The target is the bleomycin resistance protein from Achromobacter.

Target sequence: MNFQITVSSIEPLLDALSEAGWPLYLAPEEKWYRSNAVELGVRQFLVQDPDGYLVRFSAKVGERKCWAAVVDK

Starting nanobody, numbered sequentially along the chain: QVQLAETGGGLVQPGGARTLSCAASESITSLIALGWYRQAPGKPRELVAEIYSFGIAIYGDSLKGRFTISRDNAANTVNLQMNNLAPEDTALYYCNAKIFSSGSMSNYWGQGTQVTVSS

Backbone model:
């Protein structure tokens, strides 16, 4: 089981974790999800907290129209 | 159930400084995150600063350097030092705590404390 925390940007977290030497569980990735007539883009990563729980940090990075993509497939 | 109490708000002159304090009903060492958000009239609530259990702090855009968040474990408070305040910093400032309990993450909010920077 993991927990998700939504943030405005993951970059400050990545920088601070790197400076502290705290390893990531899953490296940053960009994912796009369908939401109504658009796709929502997020950047996310996983880290283990001090008690071993997996924490997903996720930040919205954009929206794009998906009508053409939906029509093609 | 985490209860949060903010203090330190009020009227301040441009260029001035102010420290906000948030007292928690639970030990702050048991929280995943503790921090500050703010909301000005007609605007969405935005992150000001937050300390995570990992020992790292993050800040809202362009606030690092002017604002500094710190924990005081002895007083069981999180404090926000705000420097060089400007009218655009006028907002209701909320304390927020994040805790994992019973298989889920919960957010707790204080009532907020008003900071007003006079023009």
């Amino acid at each position: 089981m993991n927990f998700q925390i939504t943030v405005s940007s993951i970059e400050p977290l990545l920088d601070a974790l790197s400076e502290a030497g705290w390893p990531l569980y899953l490296a940053p990735e960009e994912k796009w999800y369908r939401s109504n007539a658009v796709e929502l883009g997020v950047r996310q990563f996983l880290v283990q907290d001090p008690d071993g729980y997996l924490v997903r940090f996720s930040a919205k990075v954009g929206e794009r129209k998906c009508w053409a993509a939906v029509v093609d497939k | 159930q985490v209860q949060l109490a903010e203090t330190g708000g009020g009227l301040v002159q441009p260029g001035g400084a102010r420290t906000l304090s948030c007292a928690a009903s639970e030990s702050i060492t048991s929280l995943i995150a503790l921090g500050w958000y703010r909301q000005a009239p007609g605007k969405p609530r935005e992150l000001v600063a937050e300390i995570y259990s990992f020992g790292i702090a993050i800040y809202g855009d362009s606030l690092k350097g002017r604002f500094t968040i710190s924990r005081d474990n002895a007083a069981n408070t999180v404090n926000l030092q705000m420097n060089n305040l400007a009218p655009e910093d006028t907002a209701l400032y909320y304390c927020n705590a994040k805790i994992f309990s019973s298989g889920s993450m919960s957010n707790y909010w204080g009532q907020g404390t008003q900071v007003t920077v006079s023009s």

Nothing here was measured for binding, and every structure and effect is a computed prediction.

The first trial makes the change p.Ile56His in the nanobody's CDR2, where the isoleucine rests against Ala16 and Leu17 on a target helix. The predicted effect is negative, so the starting design remains the parent, the design each new variant is built on and compared with. The variant cannot be placed reliably on the target. A polar ring probably suits this hydrophobic patch less well than an aliphatic side chain.

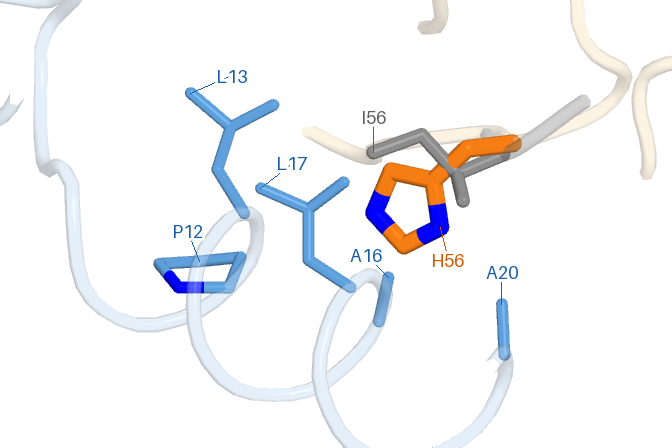
The change p.Ile56His overlaid on the parent's pose near target Ala16 and Leu17, with the old side chain gray, the new one orange and target residues blue. Here and below, any dashes link polar atoms that lie close in one sampled model; the description keeps to bonds found in a majority of the models.

Trial 2 combines p.Phe54Ser with p.Met105Asp. Phe54, in CDR2, sits among target Leu17, Trp22, Val47, Asp49, Pro50 and Phe57, while Met105, in CDR3, only brushes target Phe3, Gln4 and Ile5. Together they have a negative predicted effect, and no dependable binding mode emerges. Taking a large ring out of a mostly nonpolar pocket is a likely cause, though the aspartate may contribute.

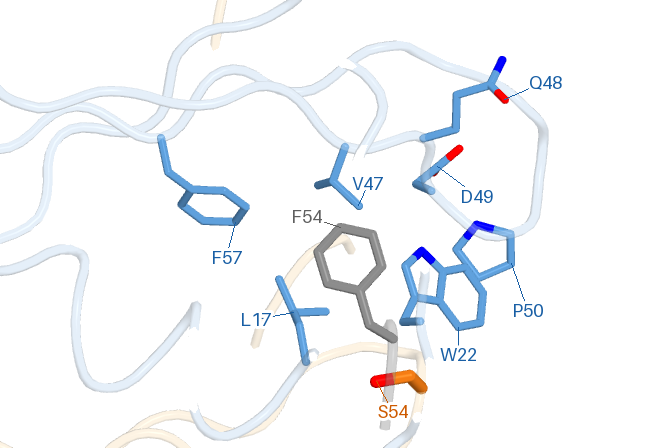
The change p.Phe54Ser overlaid on the parent's pose, near target Trp22, Val47 and Phe57.

Trial 3 tests p.Phe54Leu alone in that pocket. The prediction is negative, with the nanobody's placement again uncertain. Leucine keeps the hydrophobic character, so shape or size presumably matters too.

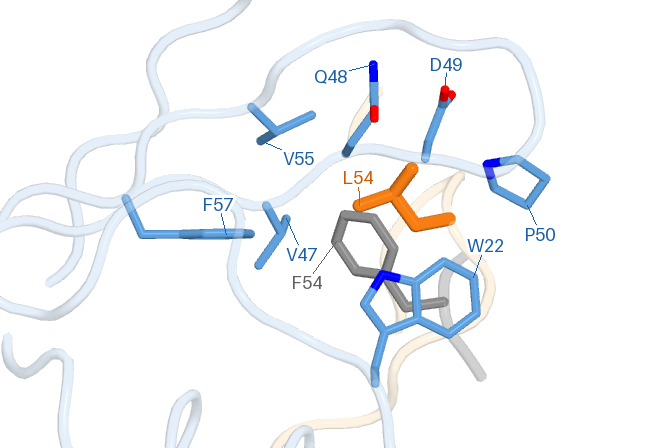
The change p.Phe54Leu beside target Trp22, Val47 and Phe57.

Trial 4 moves to CDR3 with p.Phe100Ile, replacing a ring that lies against the target's Phe3, Tyr53 and Val55. The predicted effect is strongly positive, and this variant becomes the parent. Ile100 keeps target Phe3 and Tyr53 but gives up Val55. Elsewhere, the nanobody's Ile32 in CDR1 reaches target Tyr53 and Val55, its Ser53 gains a hydrogen bond to Asp49, and its Phe54 loses Pro50. The smaller side chain may let neighboring loops settle closer.

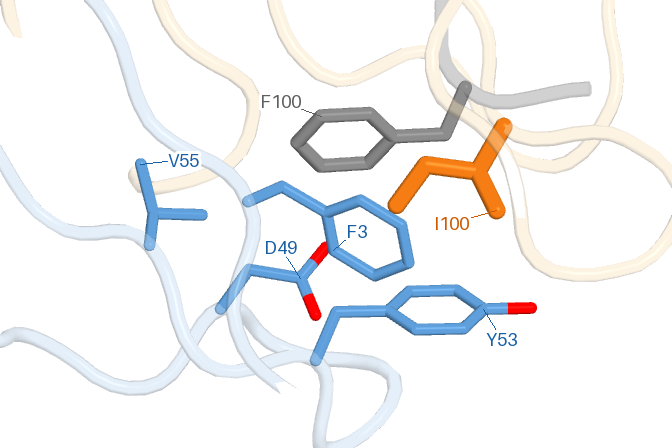
The change p.Phe100Ile with target Phe3, Asp49, Tyr53 and Val55.

Trial 5 introduces p.Gly103Tyr at a CDR3 position that just grazes target Phe3. Here the predicted effect is negative. The tyrosine makes only glancing contact with target Met1 and Phe3. The nanobody's Ser53 picks up Pro50 but loses its hydrogen bond to Asp49, and its Ile32 leaves target Tyr53. Added bulk or lost glycine flexibility may disturb the fit.

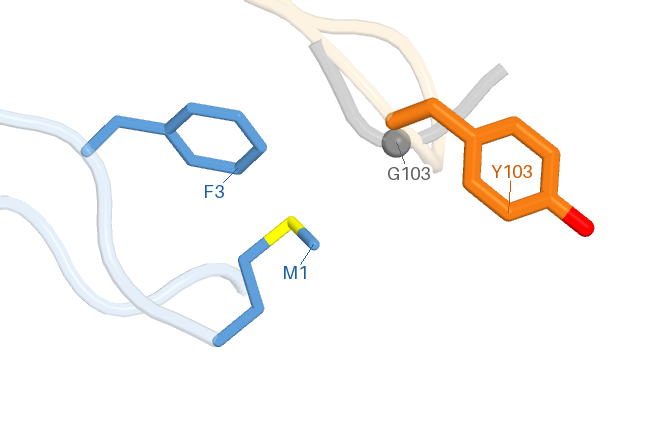
The change p.Gly103Tyr beside target Met1 and Phe3.

In trial 6, p.Ile100Ala shortens the side chain that meets the target's Phe3 and Tyr53. The result is a negative predicted effect. Alanine touches the same residues, so the contacts alone do not explain it, although a methyl group would bury less surface.

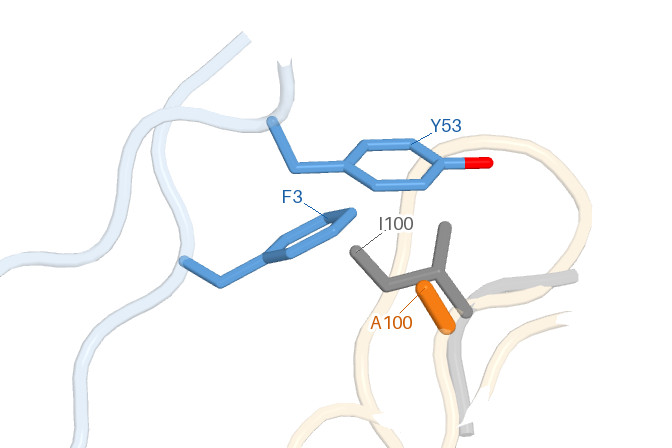
The change p.Ile100Ala beside target Phe3 and Tyr53.

Trial 7 pairs p.Phe54Ile with p.Ser104Leu. Phe54 currently contacts target Leu17, Trp22, Val47, Asp49 and Phe57, and Ser104 in CDR3 skims target Phe3. The pair is strongly negative in the prediction. Ile54 holds its pocket contacts except Val47, and Leu104 still only skims Phe3. The nanobody's Ile56 gains Leu13, while its Ile32 loses target Tyr53. A looser pocket fit is possible, but either change could be responsible.

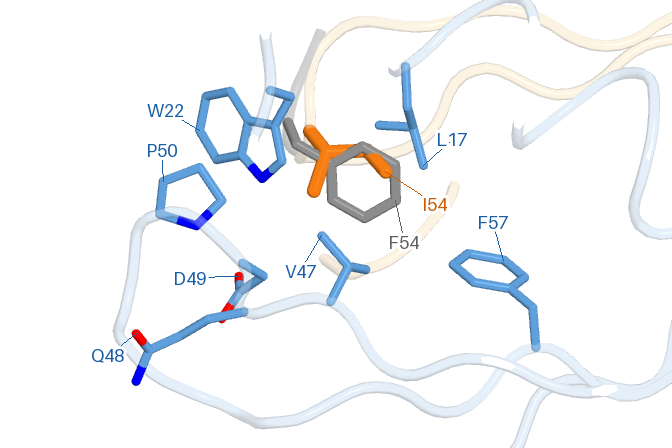
The change p.Phe54Ile among target Leu17, Trp22, Val47 and Phe57.

Trial 8 makes p.Ile58Ala and p.Ile100Leu. Ile58 in CDR2 covers Pro12 and Leu13 on the target helix, and Ile100 meets target Phe3 and Tyr53. The predicted effect is large and negative, and the model finds no convincing complex. Uncovering the helix or altering the branching at position 100 might each account for this.

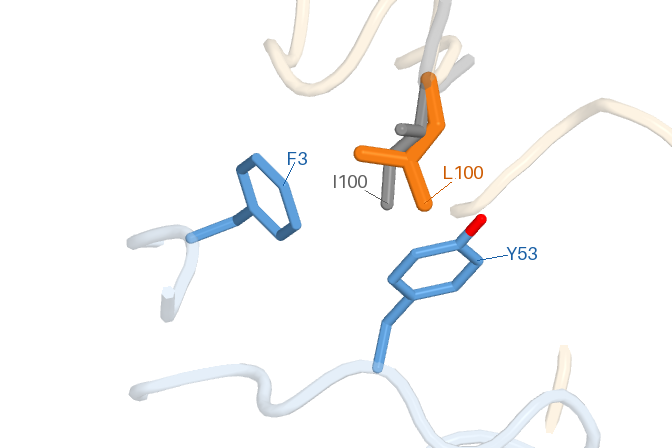
The change p.Ile100Leu beside target Phe3 and Tyr53.

Trial 9 brings together p.Phe54Asn, p.Ile58Leu and p.Ile100Phe, affecting the nanobody's contacts with the Trp22 pocket, the helix at Pro12 and Leu13, and target Phe3 and Tyr53, respectively. The prediction is strongly negative, with no trustworthy placement. This variant both puts a polar group in the pocket and undoes the favorable change of trial 4.

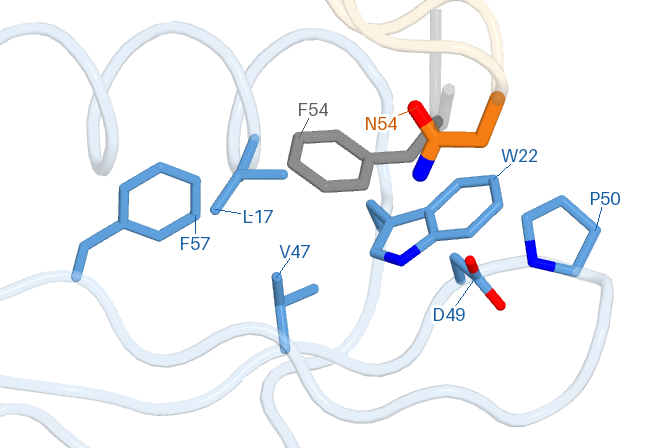
The change p.Phe54Asn among target Leu17, Trp22 and Phe57.

Trial 10 isolates p.Phe54Asn, replacing the ring that contacts target Leu17, Trp22, Val47, Asp49 and Phe57. Its predicted effect is also strongly negative, and the binding mode is unresolved. This change alone could therefore explain trial 9. An amide is costly to strip of water, and these mostly nonpolar surroundings probably offer little in return.

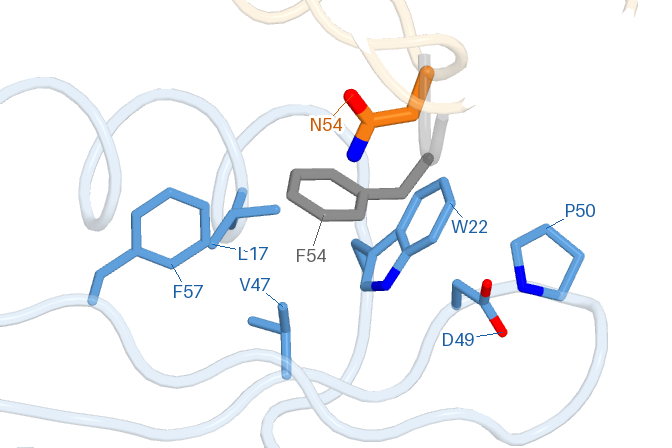
The change p.Phe54Asn with target Trp22, Val47, Asp49 and Phe57.

Trial 11 combines p.Ser53Tyr in CDR2 with p.Met105Gln in CDR3. The serine hydrogen-bonds to target Asp49, and the methionine by now lies against target Phe3 and Ile5. The predicted effect is positive, and both changes pass into the new parent.

The nanobody shifts on the target. Its new Tyr53 keeps the hydrogen bond to Asp49 while pressing against that residue and Phe3. Gln105 contacts target Thr6 and hydrogen-bonds to its backbone. The nanobody's Ile32 trades target Tyr53 and Val55 for Ile5, its Phe54 trades Leu17 for Pro50, and its framework Leu47 reaches Pro12. Both new side chains combine surface contact with a hydrogen bond, which plausibly helps, though their contributions cannot be separated.

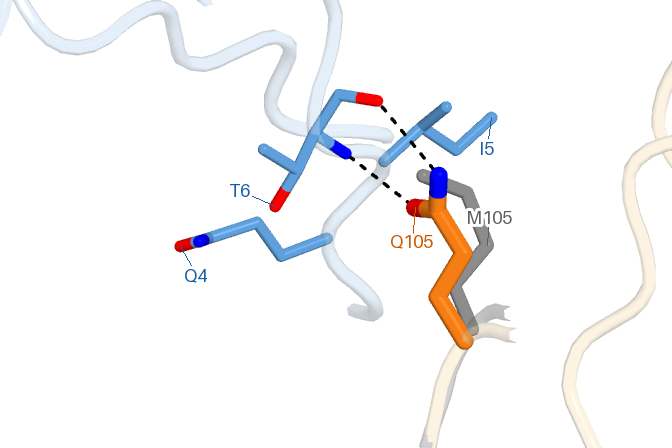
The change p.Met105Gln near target Gln4, Ile5 and Thr6, with the old binder overlaid on the new pose.

Trial 12 applies p.Tyr52Asp, p.Ala57Tyr and p.Ile100Tyr. In CDR2, Tyr52 lies against target Ile5, Leu13 and Phe57, and Ala57 lightly touches target Ala16. Ile100 contacts target Phe3. A large negative effect is predicted, and the nanobody has no well-defined position. Placing a charge on a hydrophobic surface is a natural suspect, but the added rings could also crowd the interface.

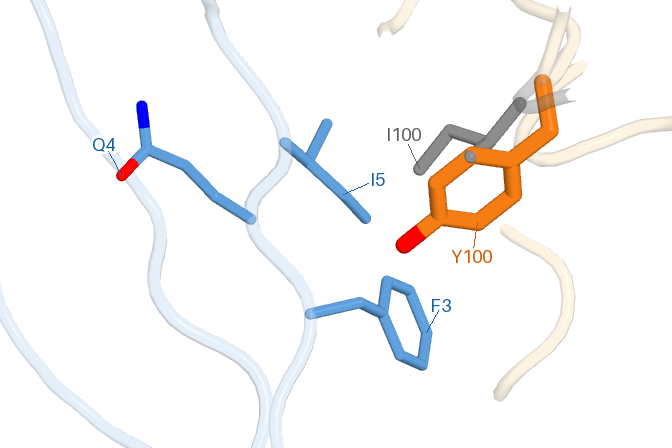
The change p.Ile100Tyr overlaid on the parent's pose, near target Phe3, Gln4 and Ile5.

Trial 13 makes p.Phe54Ile, p.Lys98Ser and p.Ile99Val. Phe54 now touches target Trp22, Pro50 and Phe57. In CDR3, Lys98 grazes target Thr6, and Ile99 has no consistent partner on the target. The set has a positive predicted effect and is carried forward as the parent.

Ile54 keeps the ring's contacts and adds Asp49, while neither Ser98 nor Val99 steadily touches the target. The nanobody's Tyr52 gains Val7 and its Tyr53 gains Ile5 and Val55, though its Leu47 leaves Pro12. The same p.Phe54Ile was part of an unfavorable pair in trial 7. Isoleucine may suit the shifted pose better, or the accompanying changes may decide both outcomes.

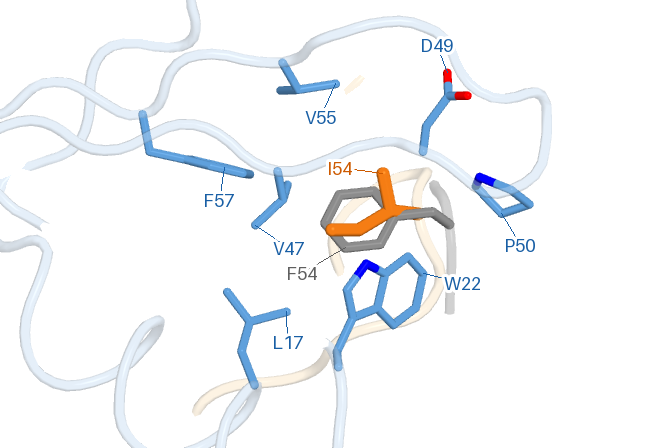
The change p.Phe54Ile among target Trp22, Asp49, Pro50 and Phe57.

Trial 14 tests p.Ile54Ser, at the residue contacting target Trp22, Asp49, Pro50 and Phe57. The predicted effect is strongly negative. Serine retains only Pro50, and the nanobody moves, its Tyr52 losing Ile5 and Val7 and its Tyr53 losing Ile5. Hydrophobic bulk at position 54 seems to hold the neighboring tyrosines in place as well as filling the pocket.

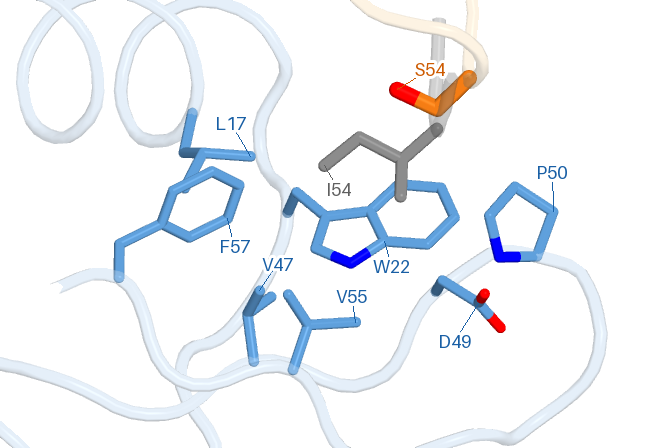
The change p.Ile54Ser among target Trp22, Asp49, Pro50 and Phe57.

Trial 15 combines p.Tyr53Thr, p.Ile56Glu and p.Ile100Leu. The nanobody's Tyr53 spans target Phe3, Ile5, Asp49 and Val55 and hydrogen-bonds to Asp49. Ile56 rests on target Leu17 and Trp22, and Ile100 on target Phe3. The prediction is sharply negative and yields no reliable arrangement. Losing the ring and putting a charge against nonpolar residues are both plausible causes, and the leucine's share is unknown.

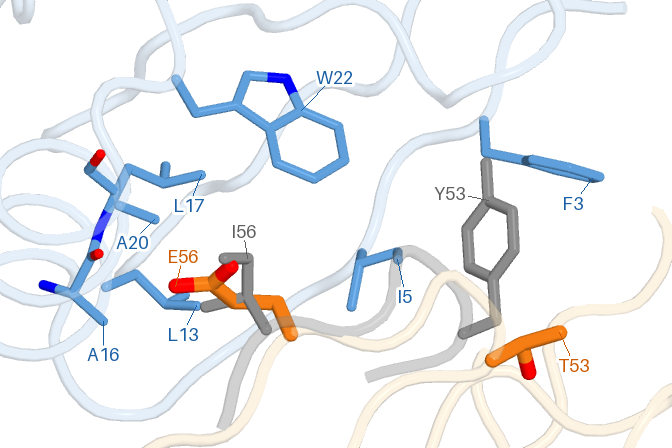
The changes p.Ile56Glu and p.Tyr53Thr overlaid on the parent's pose, near target Phe3, Ile5, Leu17 and Trp22.

Trial 16 makes p.Tyr53Leu alone, replacing the nanobody residue that covers target Phe3, Ile5 and Val55 and hydrogen-bonds to Asp49. This has a large negative predicted effect. Leucine merely brushes Phe3, and the nanobody's Ile54 loses Pro50. Lacking both the ring's reach and a hydroxyl, leucine apparently cannot connect the hydrophobic surface to Asp49.

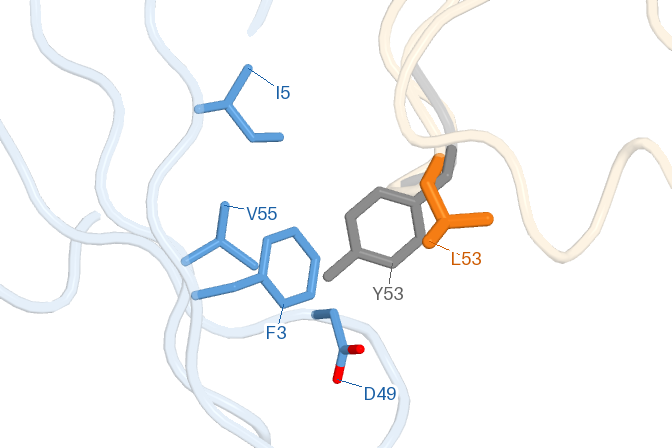
The change p.Tyr53Leu with target Phe3, Ile5, Asp49 and Val55.

The best design overall comes from trial 13 and carries p.Ser53Tyr, p.Phe54Ile, p.Lys98Ser, p.Ile99Val, p.Phe100Ile and p.Met105Gln. Its interface is modelled with confidence, and it is predicted to be far better than the start.

Final nanobody: QVQLAETGGGLVQPGGARTLSCAASESITSLIALGWYRQAPGKPRELVAEIYYIGIAIYGDSLKGRFTISRDNAANTVNLQMNNLAPEDTALYYCNASVISSGSQSNYWGQGTQVTVSS

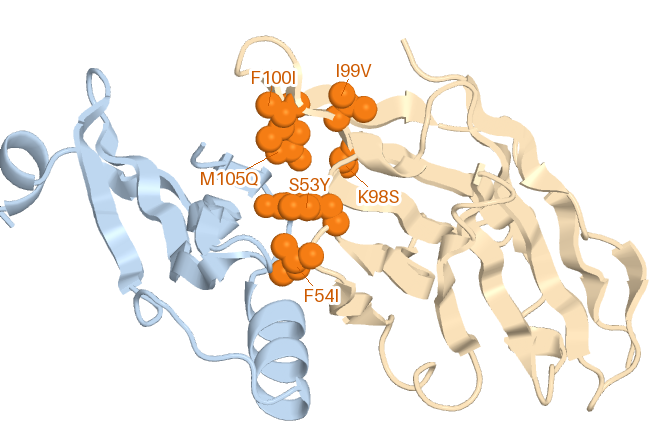
The final complex, with the target pale blue, the nanobody pale orange and side chains that differ from the start shown as orange spheres.

Against this target, the predictions favor a largely hydrophobic interface carried by CDR2. Nanobody position 53 does best with tyrosine, which covers target Phe3, Ile5 and Val55 while hydrogen-bonding to Asp49. Position 54 needs a substantial nonpolar side chain against target Trp22, Pro50 and Phe57, either phenylalanine or, in the final context, isoleucine. Tyr52, Ile56 and Ile58 cover the hydrophobic surface on and beside the target helix and are worth keeping, though only position 56 was changed on its own.

In CDR3, the predictions favor isoleucine over phenylalanine or alanine at position 100, next to target Phe3. Gln105 supplies a hydrogen bond to the backbone of target Thr6. The final model also has the nanobody's Ile32 on target Ile5 and its framework Lys64 in a salt bridge with target Glu19, neither tested directly. The choices to avoid are small or polar residues at 54, leucine at 53 or in place of Phe54, histidine at 56, tyrosine at 103 and, more tentatively, negative charges at 52 and 56.